# Designing an antibody against a DUF2283 domain-containing protein

The target is a DUF2283 domain-containing protein, with this sequence: MEGLKNLVVEDLSKLWIEYDRNTDTLYINFGEGEPDESVLIGDNVIANIREGRLISIIVTDFSRLAGL

The starting antibody Fv is: VH: EVQLVQSGAEVKKPGSSVKVSCKASGYTSGYPTINWVRQAPGQGLEWMGEITIGPGSKFYAQKFQGRVTITADKSTSTAYMELSSLRSEDTAVYYCARNGDTPDAYRSFAYWGQGTTVTVSS VL: DIQMTQSPSSLSASVGDRVTITCRISENIDNKLAWYQQKPGKAPKLLIYAADNLEDGVPSRFSGSGSGTDFTLTISSLQPEDFATYYCQHTKKIFVTFGQGTKLEIK

Predicted starting complex, target first:
């Protein structure tokens, strides 16, 4: 998580959260557009970045990580 | 039903590029992750990278970093793989494959395209 | 990268034989392993996911076992249509690798 310390979230007013039960994946969205960089944090967390701003976070295997 | 339909066979010269398409249809939930896997004649399976249609997150195998570009068009549910600076050893069948629909099958490739033969010859 | 080694690289067997193919992984991947069958000129077909779950439509003579670093695909009674190459694949991480394959020939 320290590698993300200086990232600026694209737009909190556009926050949208979606959980896909079928793939057990949580999507946290802060903006639209195509990322120019994707960063894997550990095995299960993906940060999508566009022009130095965080536009989404994807958490795979979410129920296991959350203790569900 | 889930289907992955790939673009047709290509014959290319060394030094050129190829772009293969993979149209995903029939899925009912989430954002499909499309993986690209190639197979040279008589050889095994080699993962090249992935893209998740929708969020657009993408990852490449280190071997192909700098030569491969994977993109998607979410309006058409189509993924693209472009391989540049082609060499004769890039002659292979290129497959797209999609993750399964359950947590236990995630990152297992339950659905495969028909394959696209790319031949690189002078 | 996670390294995967299949054994044997090839084998010949008779119809009705029990066949066992192994996959050894360079690190613990829990149960996160898949098996594929590929016939000449065709795309691979998923047989087993999460080490021991049979994919829908796959004959019950196929089974998977193992966890951690050692995994096995078993065909309990070999049929003529099982002539193919078999691949293991880890599903633990995004950066995917496959085993080198096991070619099964029917005598």
């Amino acid at each position: 998580m320290e590698g993300l310390k200086n990232l600026v979230v694209e737009d909190l007013s556009k926050l949208w959260i979606e959980y896909d039960r079928n793939t057990d994946t949580l999507y946290i969205n802060f903006g639209e557009g195509e990322p120019d960089e994707s960063v894997l944090i550990g095995d299960n967390v993906i940060a999508n970045i566009r022009e130095g701003r965080l536009i989404s976070i994807i958490v795979t295997d979410f129920s296991r990580l959350a203790g569900l | 039903e889930v289907q992955l339909v790939q673009s047709g066979a290509e014959v290319k010269k060394p030094g050129s590029s190829v772009k293969v398409s993979c149209k995903a249809s029939g899925y009912t939930s989430g954002y499909p992750t499309i993986n690209w896997v190639r197979q040279a004649p008589g050889q095994g399976l080699e993962w090249m990278g992935e893209i998740t249609i929708g969020p657009g997150s993408k990852f490449y195998a280190q071997k192909f970093q700098g030569r491969v570009t994977i993109t998607a068009d979410k309006s058409t549910s189509t993924a693209y793989m472009e391989l540049s600076s082609l060499r004769s050893e890039d002659t292979a069948v290129y497959y797209c494959a999609r993750n399964g629909d359950t947590p236990d099958a995630y990152r297992s490739f339950a659905y495969w395209g028909q394959g696209t033969t790319v031949t690189v010859s002078s | 990268d996670i390294q995967m080694t299949q054994s044997p690289s090839s084998l010949s067997a008779s119809v009705g034989d029990r066949v066992t193919i192994t996959c050894r992984i360079s690190e613990n991947i829990d149960n996160k392993l898949a098996w594929y069958q590929q016939k000449p000129g065709k795309a691979p077909k998923l047989l087993i996911y999460a080490a021991d779950n049979l994919e829908d439509g796959v004959p019950s003579r196929f089974s998977g076992s193992g966890s951690g670093t050692d995994f096995t695909l078993t065909i309990s009674s070999l049929q003529p249509e099982d002539f193919a190459t078999y691949y293991c694949q880890h599903t633990k991480k995004i950066f995917v690798t496959f085993g080198q394959g096991t070619k099964l020939e029917i005598k």

All structures and outcomes here come from computed predictions, not from measurements.

## H:Ser57Pro

What happens to predicted binding if we go with H:Ser57Pro? It gets weaker, so the starting design remains our baseline.

H: and L: mark the antibody's heavy and light chains, each numbered sequentially; residues without a prefix are the target's. H:Ser57, in CDR-H2, only grazes Pro35, Ser38, Ile46, Asn48 and Ile58. With proline, the complex cannot be modelled reliably. Proline restricts the backbone and lacks an amide hydrogen, which may disturb the loop.

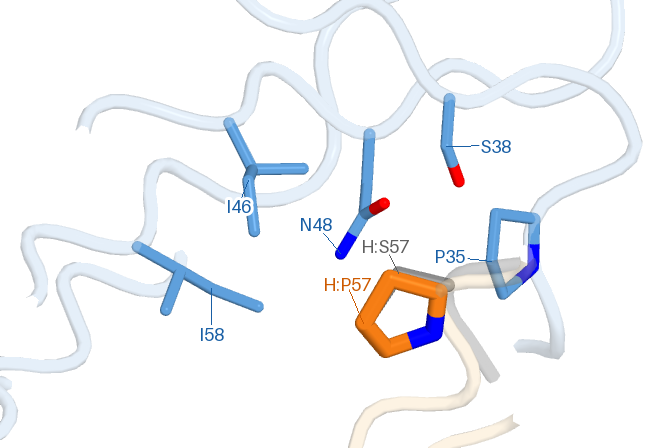
H:Ser57Pro near Pro35, Ser38, Ile46, Asn48 and Ile58, with the old side chain gray, the new one orange and target residues blue. Each close-up shows one of several predicted models, with close polar atoms joined by dashes; the text counts only contacts that most of the models share.

## H:Gly30Tyr and H:Pro55Gly

If the binder carried H:Gly30Tyr and H:Pro55Gly, would its predicted binding get stronger? No, it would weaken sharply, and we keep the baseline.

H:Gly30, in CDR-H1, hydrogen-bonds through its backbone to Asp20, while H:Pro55, in CDR-H2, rests against Tyr27 and Ile58. After the swaps, no dependable binding arrangement emerges. Crowding at the first position or lost nonpolar contact at the second could be responsible.

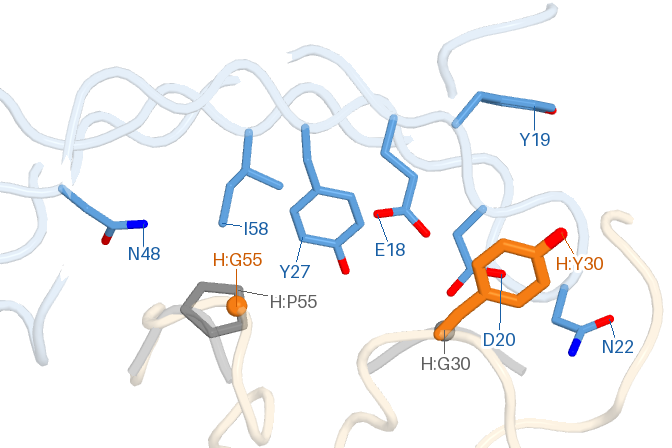
H:Gly30Tyr and H:Pro55Gly near Asp20, Tyr27 and Ile58.

## H:Pro55Tyr

Does H:Pro55Tyr push the predicted affinity up or down? Up, and this design becomes the baseline.

Tyrosine keeps proline's contacts with Tyr27 and Ile58, extends to Asn29 and Ser56, and hydrogen-bonds to Asn29. These residues lie on the target's strands, where a broad ring with a polar tip seems to suit the mix of nonpolar and polar side chains.

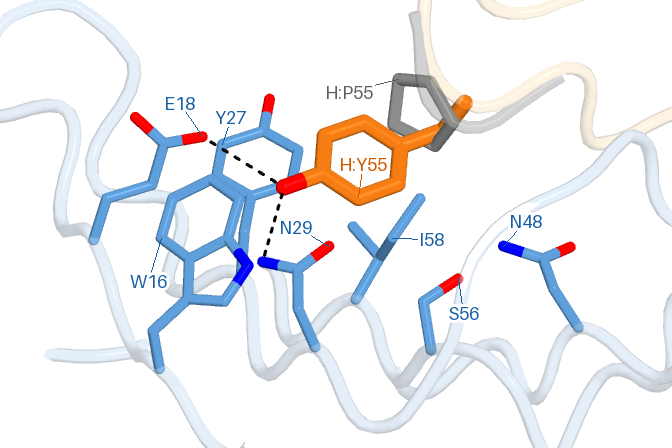
H:Pro55Tyr with Tyr27, Asn29, Ser56 and Ile58.

## H:Thr102Arg

Would H:Thr102Arg likely compromise the binder's hold? Unlikely; the predicted hold stays about the same, and we leave the swap behind.

H:Thr102, in CDR-H3, brushes the loop residues Asn22 and Thr23. The arginine version forms a backbone-to-backbone hydrogen bond with Asn22, but H:Pro103 and H:Tyr106 lose their packing against Thr23. Gain and loss may cancel.

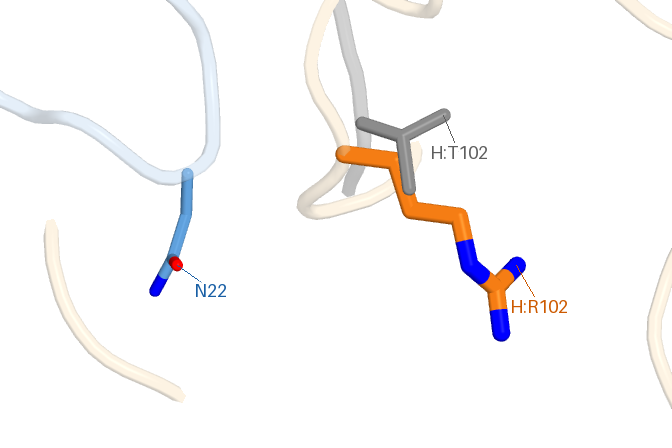
H:Thr102Arg beside Asn22.

## H:Tyr55Trp

Would the H:Tyr55Trp variant outcompete the baseline? Plausibly not; they are predicted to be evenly matched, so tyrosine stays.

Tryptophan covers the same residues and also reaches Trp16, but gives up the hydrogen bond to Asn29. Since predicted binding survives that trade, aromatic coverage may matter more than this particular bond.

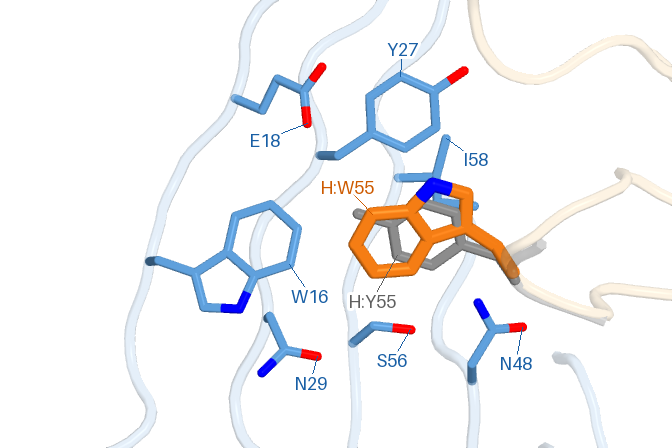
H:Tyr55Trp with Trp16, Tyr27, Asn29, Ser56 and Ile58.

## H:Phe59Gln

Should H:Phe59Gln be considered a gain-of-binding variant? No, it loses predicted binding, and phenylalanine stays.

H:Phe59, in CDR-H2, lies across Ser38, Val39, Leu40 and Ile46, a largely hydrophobic patch. Glutamine replaces that packing with a hydrogen bond to the backbone of Ser38, probably a poor exchange. Elsewhere, the light chain gains polar bonds to Asp43, but L:Lys92 approaches the like-charged Arg64, and H:Pro103 loses contact with Thr23 and Asp24.

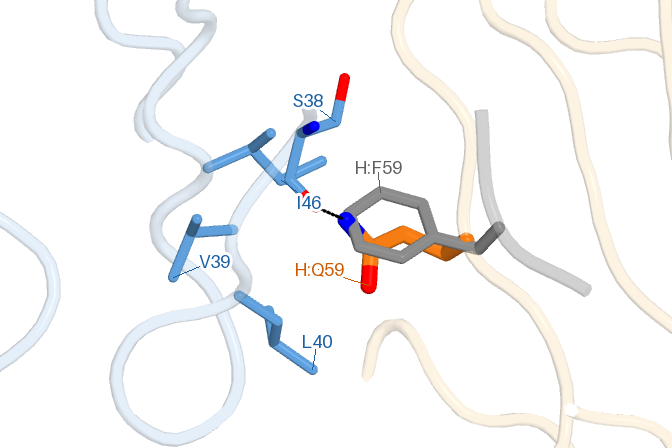
H:Phe59Gln with Ser38, Val39, Leu40 and Ile46.

## H:Tyr31Ile and H:Tyr55Gln

What happens if we go with H:Tyr31Ile and H:Tyr55Gln? Predicted binding gets much weaker, and neither swap is kept.

H:Tyr31, in CDR-H1, hydrogen-bonds to Glu18 and leans against it and Tyr27. The pair of swaps removes two rings that flank Tyr27, and isoleucine's side chain cannot hydrogen-bond. The modelled complex is too uncertain to show which loss matters more.

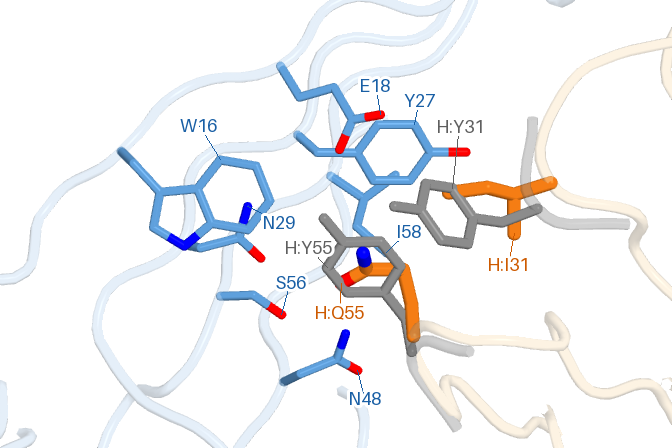
H:Tyr31Ile and H:Tyr55Gln near Glu18, Tyr27, Asn29 and Ile58.

## H:Tyr55Arg

If the binder carried H:Tyr55Arg alone, would it be expected to bind more strongly? No, far more weakly, so the baseline stands.

Tyrosine's fit over Tyr27, Asn29, Ser56 and Ile58 gives way to a complex that cannot be placed with confidence. Arginine is long enough, but a flexible, charged chain seems a poor substitute for a ring here.

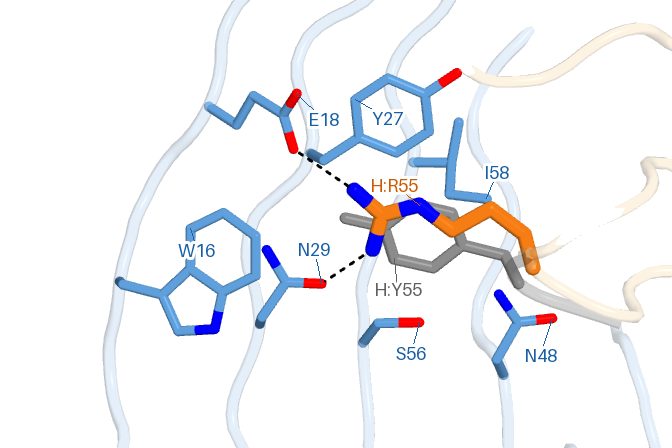
H:Tyr55Arg near Tyr27, Asn29, Ser56 and Ile58.

## H:Ser29Phe and H:Ser57Ala

Which way do H:Ser29Phe and H:Ser57Ala push the predicted affinity? Steeply down, and both are dropped.

H:Ser29, in CDR-H1, hydrogen-bonds to Asn22, whereas phenylalanine finds no lasting contact. H:Ala57 skims the same residues as serine did. H:Tyr31 gains packing against Asp20, but H:Phe59 loses Val39 and H:Pro103 loses Thr23. The missing hydrogen bond is a suspect, though neither swap is tested alone.

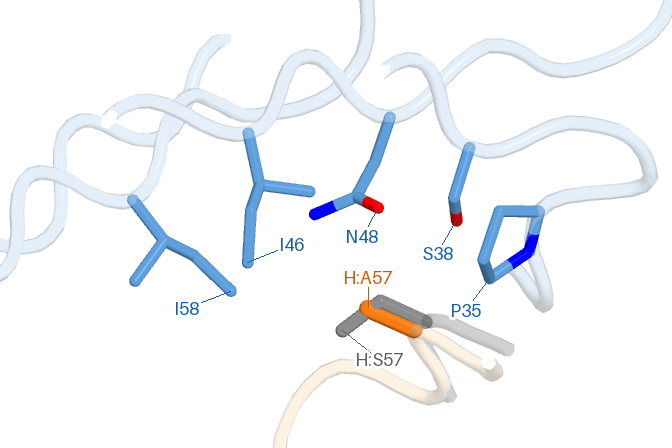
H:Ser57Ala near Pro35, Ser38, Ile46, Asn48 and Ile58.

## H:Tyr31His and H:Pro103Ala

Would H:Tyr31His with H:Pro103Ala likely compromise the hold? Unlikely; it is predicted to tighten, and both swaps enter the baseline.

Histidine preserves the hydrogen bond to Glu18 and the contact with Tyr27, though it no longer presses against Glu18. In CDR-H3, H:Pro103 sits against Asn22, Thr23 and Asp24; alanine keeps Thr23 and makes a backbone-to-backbone hydrogen bond with Asn22. Removing proline frees an amide hydrogen, which may help, but the credit belongs to the pair.

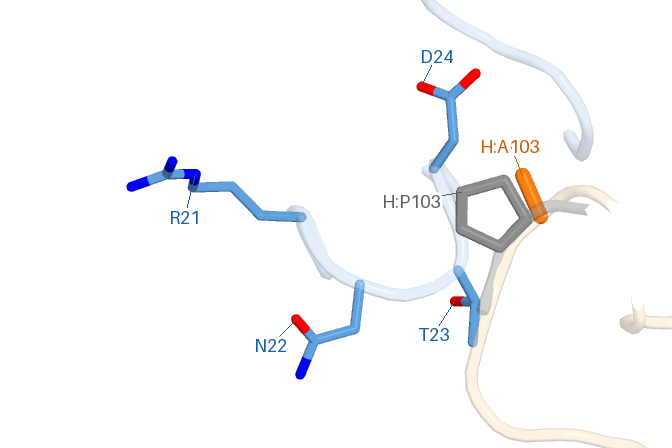
H:Pro103Ala beside Asn22, Thr23 and Asp24.

## H:Lys58Phe

Would H:Lys58Phe outcompete the baseline? Plausibly not; the predictions are about level, and the baseline is unchanged.

In this baseline H:Lys58, in CDR-H2, only grazes Glu34, Pro35 and Ser38. Phenylalanine settles against Asp36 and Glu37, and its backbone hydrogen-bonds to Ser38. However, H:Ser57 loses a hydrogen bond it now makes to Asn48, and H:Tyr106 loses Thr23, perhaps offsetting the gain.

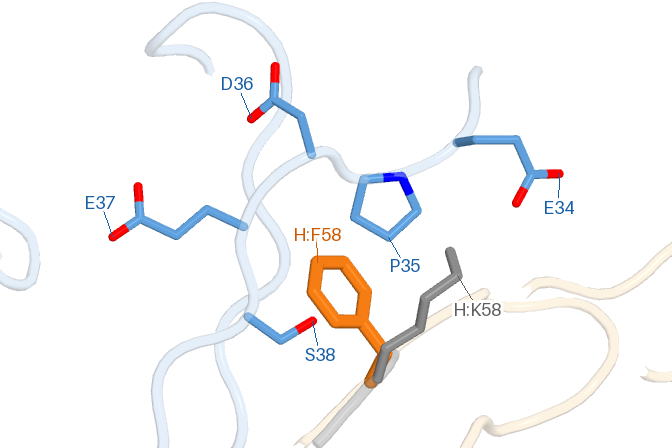
H:Lys58Phe with Asp36, Glu37 and Ser38.

## H:Lys58Arg and L:Lys92Leu

Should H:Lys58Arg with L:Lys92Leu count as a gain-of-binding variant? No, the predicted effect is neutral, and neither is carried forward.

Arginine turns a glancing contact into a salt bridge with Glu34. In CDR-L3, leucine merely brushes Asp43, as lysine did. A salt bridge on a loop may be worth little if water already satisfies both charges.

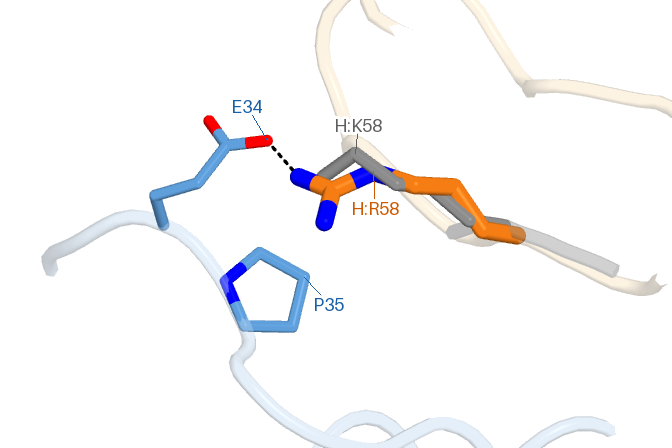
H:Lys58Arg beside Glu34 and Pro35.

## H:Lys58Phe and L:Val96Ala

What happens to predicted binding with H:Lys58Phe and L:Val96Ala together? It improves, and this design becomes the baseline.

Phenylalanine again meets Asp36 and Glu37, with the backbone bond to Ser38, this time without the losses elsewhere. Neither valine nor alanine at L:96, in CDR-L3, steadily touches the target, yet nearby L:Lys93 gains a salt bridge with Asp43. Because H:Lys58Phe alone was neutral, the smaller alanine may help indirectly by letting the loops settle.

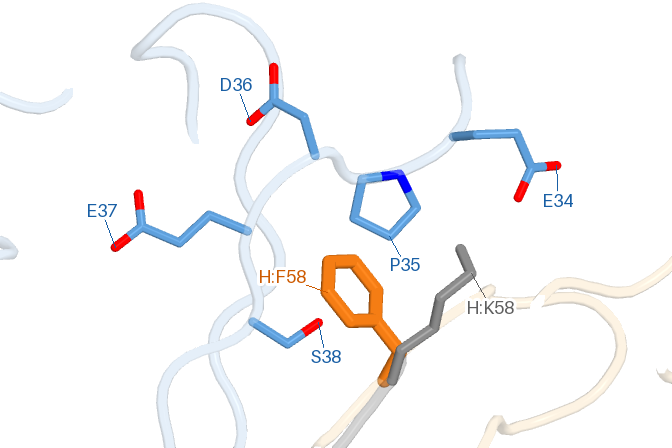
H:Lys58Phe with Asp36, Glu37 and Ser38.

## H:Tyr106Thr

If the binder carried H:Tyr106Thr, would predicted binding get stronger? No, it would stay about the same, and we keep tyrosine.

H:Tyr106, in CDR-H3, touches Thr23 and Thr60, while threonine reaches only Thr23. The ring's contact with Thr60 appears dispensable.

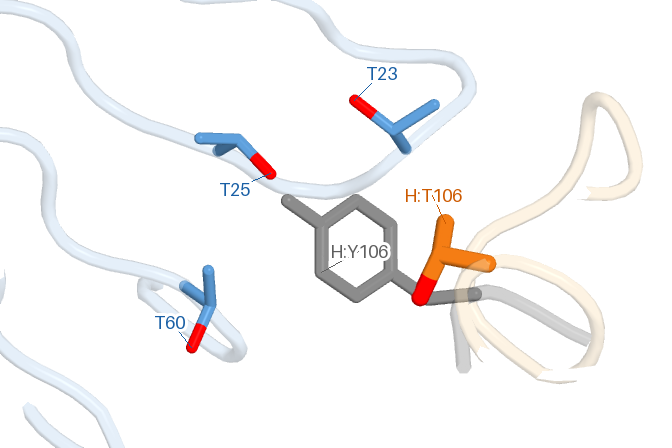
H:Tyr106Thr near Thr23, Thr25 and Thr60.

## H:Tyr55Arg and H:Ala103Pro

Do H:Tyr55Arg and H:Ala103Pro move the predicted affinity up or down? Far down, leaving the baseline in place.

By now H:Tyr55 hydrogen-bonds to both Glu18 and Asn29. Arginine keeps the Asn29 bond and touches Trp16 and Tyr27, but loses Glu18, Ser56 and Ile58. Proline lies against Asn22 and Asp24, giving up alanine's backbone bond and its Thr23 contact, and H:Ser57 loses its bond to Asn48. Arginine's earlier result suggests it could explain much of the drop.

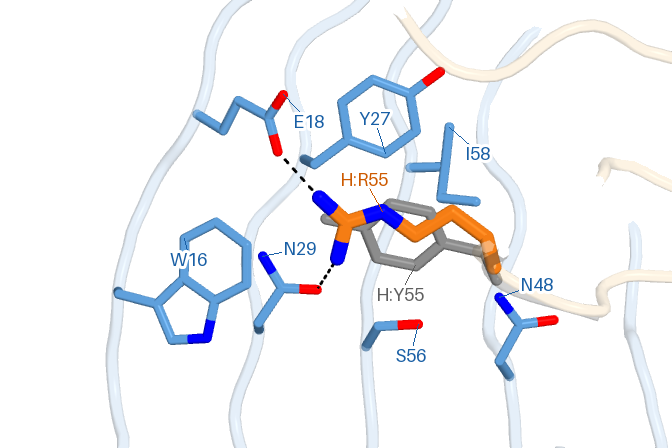
H:Tyr55Arg with Trp16, Glu18, Tyr27, Asn29 and Ile58.

## H:Tyr55Ser and H:Ser57Tyr

Would H:Tyr55Ser with H:Ser57Tyr likely compromise the hold? Yes, the prediction is much weaker, and neither swap is kept.

H:Ser55 still touches Tyr27 and Ile58 and gains a backbone hydrogen bond to Asn48, but tyrosine's contacts with Glu18, Asn29 and Ser56 vanish. H:Tyr57 trades serine's bond to Asn48 for packing against Ile46 and Ile58. Moving the ring along the loop apparently cannot replace what it does at H:55.

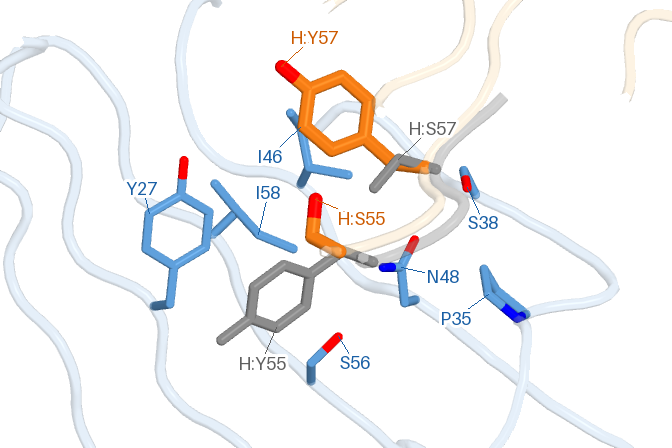
H:Tyr55Ser and H:Ser57Tyr with Tyr27, Ile46, Asn48 and Ile58.

## What this target wants from a binder

The best design carries H:Tyr31His, H:Pro55Tyr, H:Lys58Phe, H:Pro103Ala and L:Val96Ala. Its interface is confidently modelled, and its predicted binding is far better than the starting design's.

Its sequence is: VH: EVQLVQSGAEVKKPGSSVKVSCKASGYTSGHPTINWVRQAPGQGLEWMGEITIGYGSFFYAQKFQGRVTITADKSTSTAYMELSSLRSEDTAVYYCARNGDTADAYRSFAYWGQGTTVTVSS VL: DIQMTQSPSSLSASVGDRVTITCRISENIDNKLAWYQQKPGKAPKLLIYAADNLEDGVPSRFSGSGSGTDFTLTISSLQPEDFATYYCQHTKKIFATFGQGTKLEIK

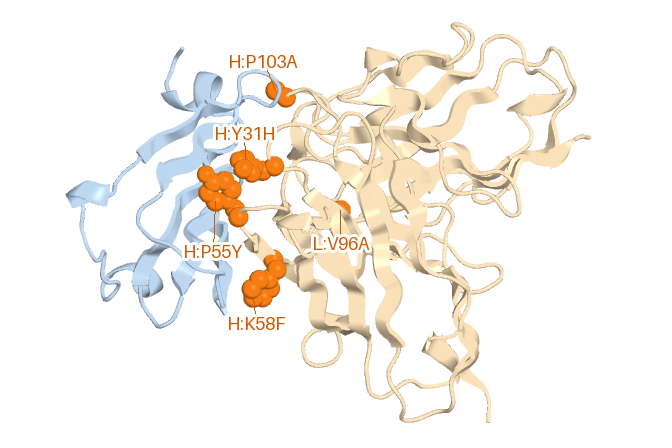
The final complex, with the target pale blue, the binder pale orange and side chains that differ from the start as orange spheres.

The predictions favor a large aromatic side chain at H:55, tyrosine or tryptophan, over Tyr27 and Ile58. They also favor phenylalanine at H:59 on the Val39, Leu40 and Ile46 patch, which L:Ile94 and L:Phe95 help cover.

Around these, the preferred design has a hydrogen-bonding ring at H:31 for Glu18, a small serine at H:57 for Asn48, and alanine at H:103, whose backbone bonds to Asn22. Phenylalanine at H:58 is favored in company with alanine at L:96. L:Lys92 and L:Lys93 pair with Asp43, although an added salt bridge does not guarantee a predicted gain, and H:102 and H:106 tolerate the swaps tried.

The predictions argue against arginine at H:55, glutamine at H:59 and proline at H:57. They also suggest caution with small or polar replacements for the H:55 ring and with bulky residues at H:29, H:30 or H:57, though that evidence comes only from paired swaps.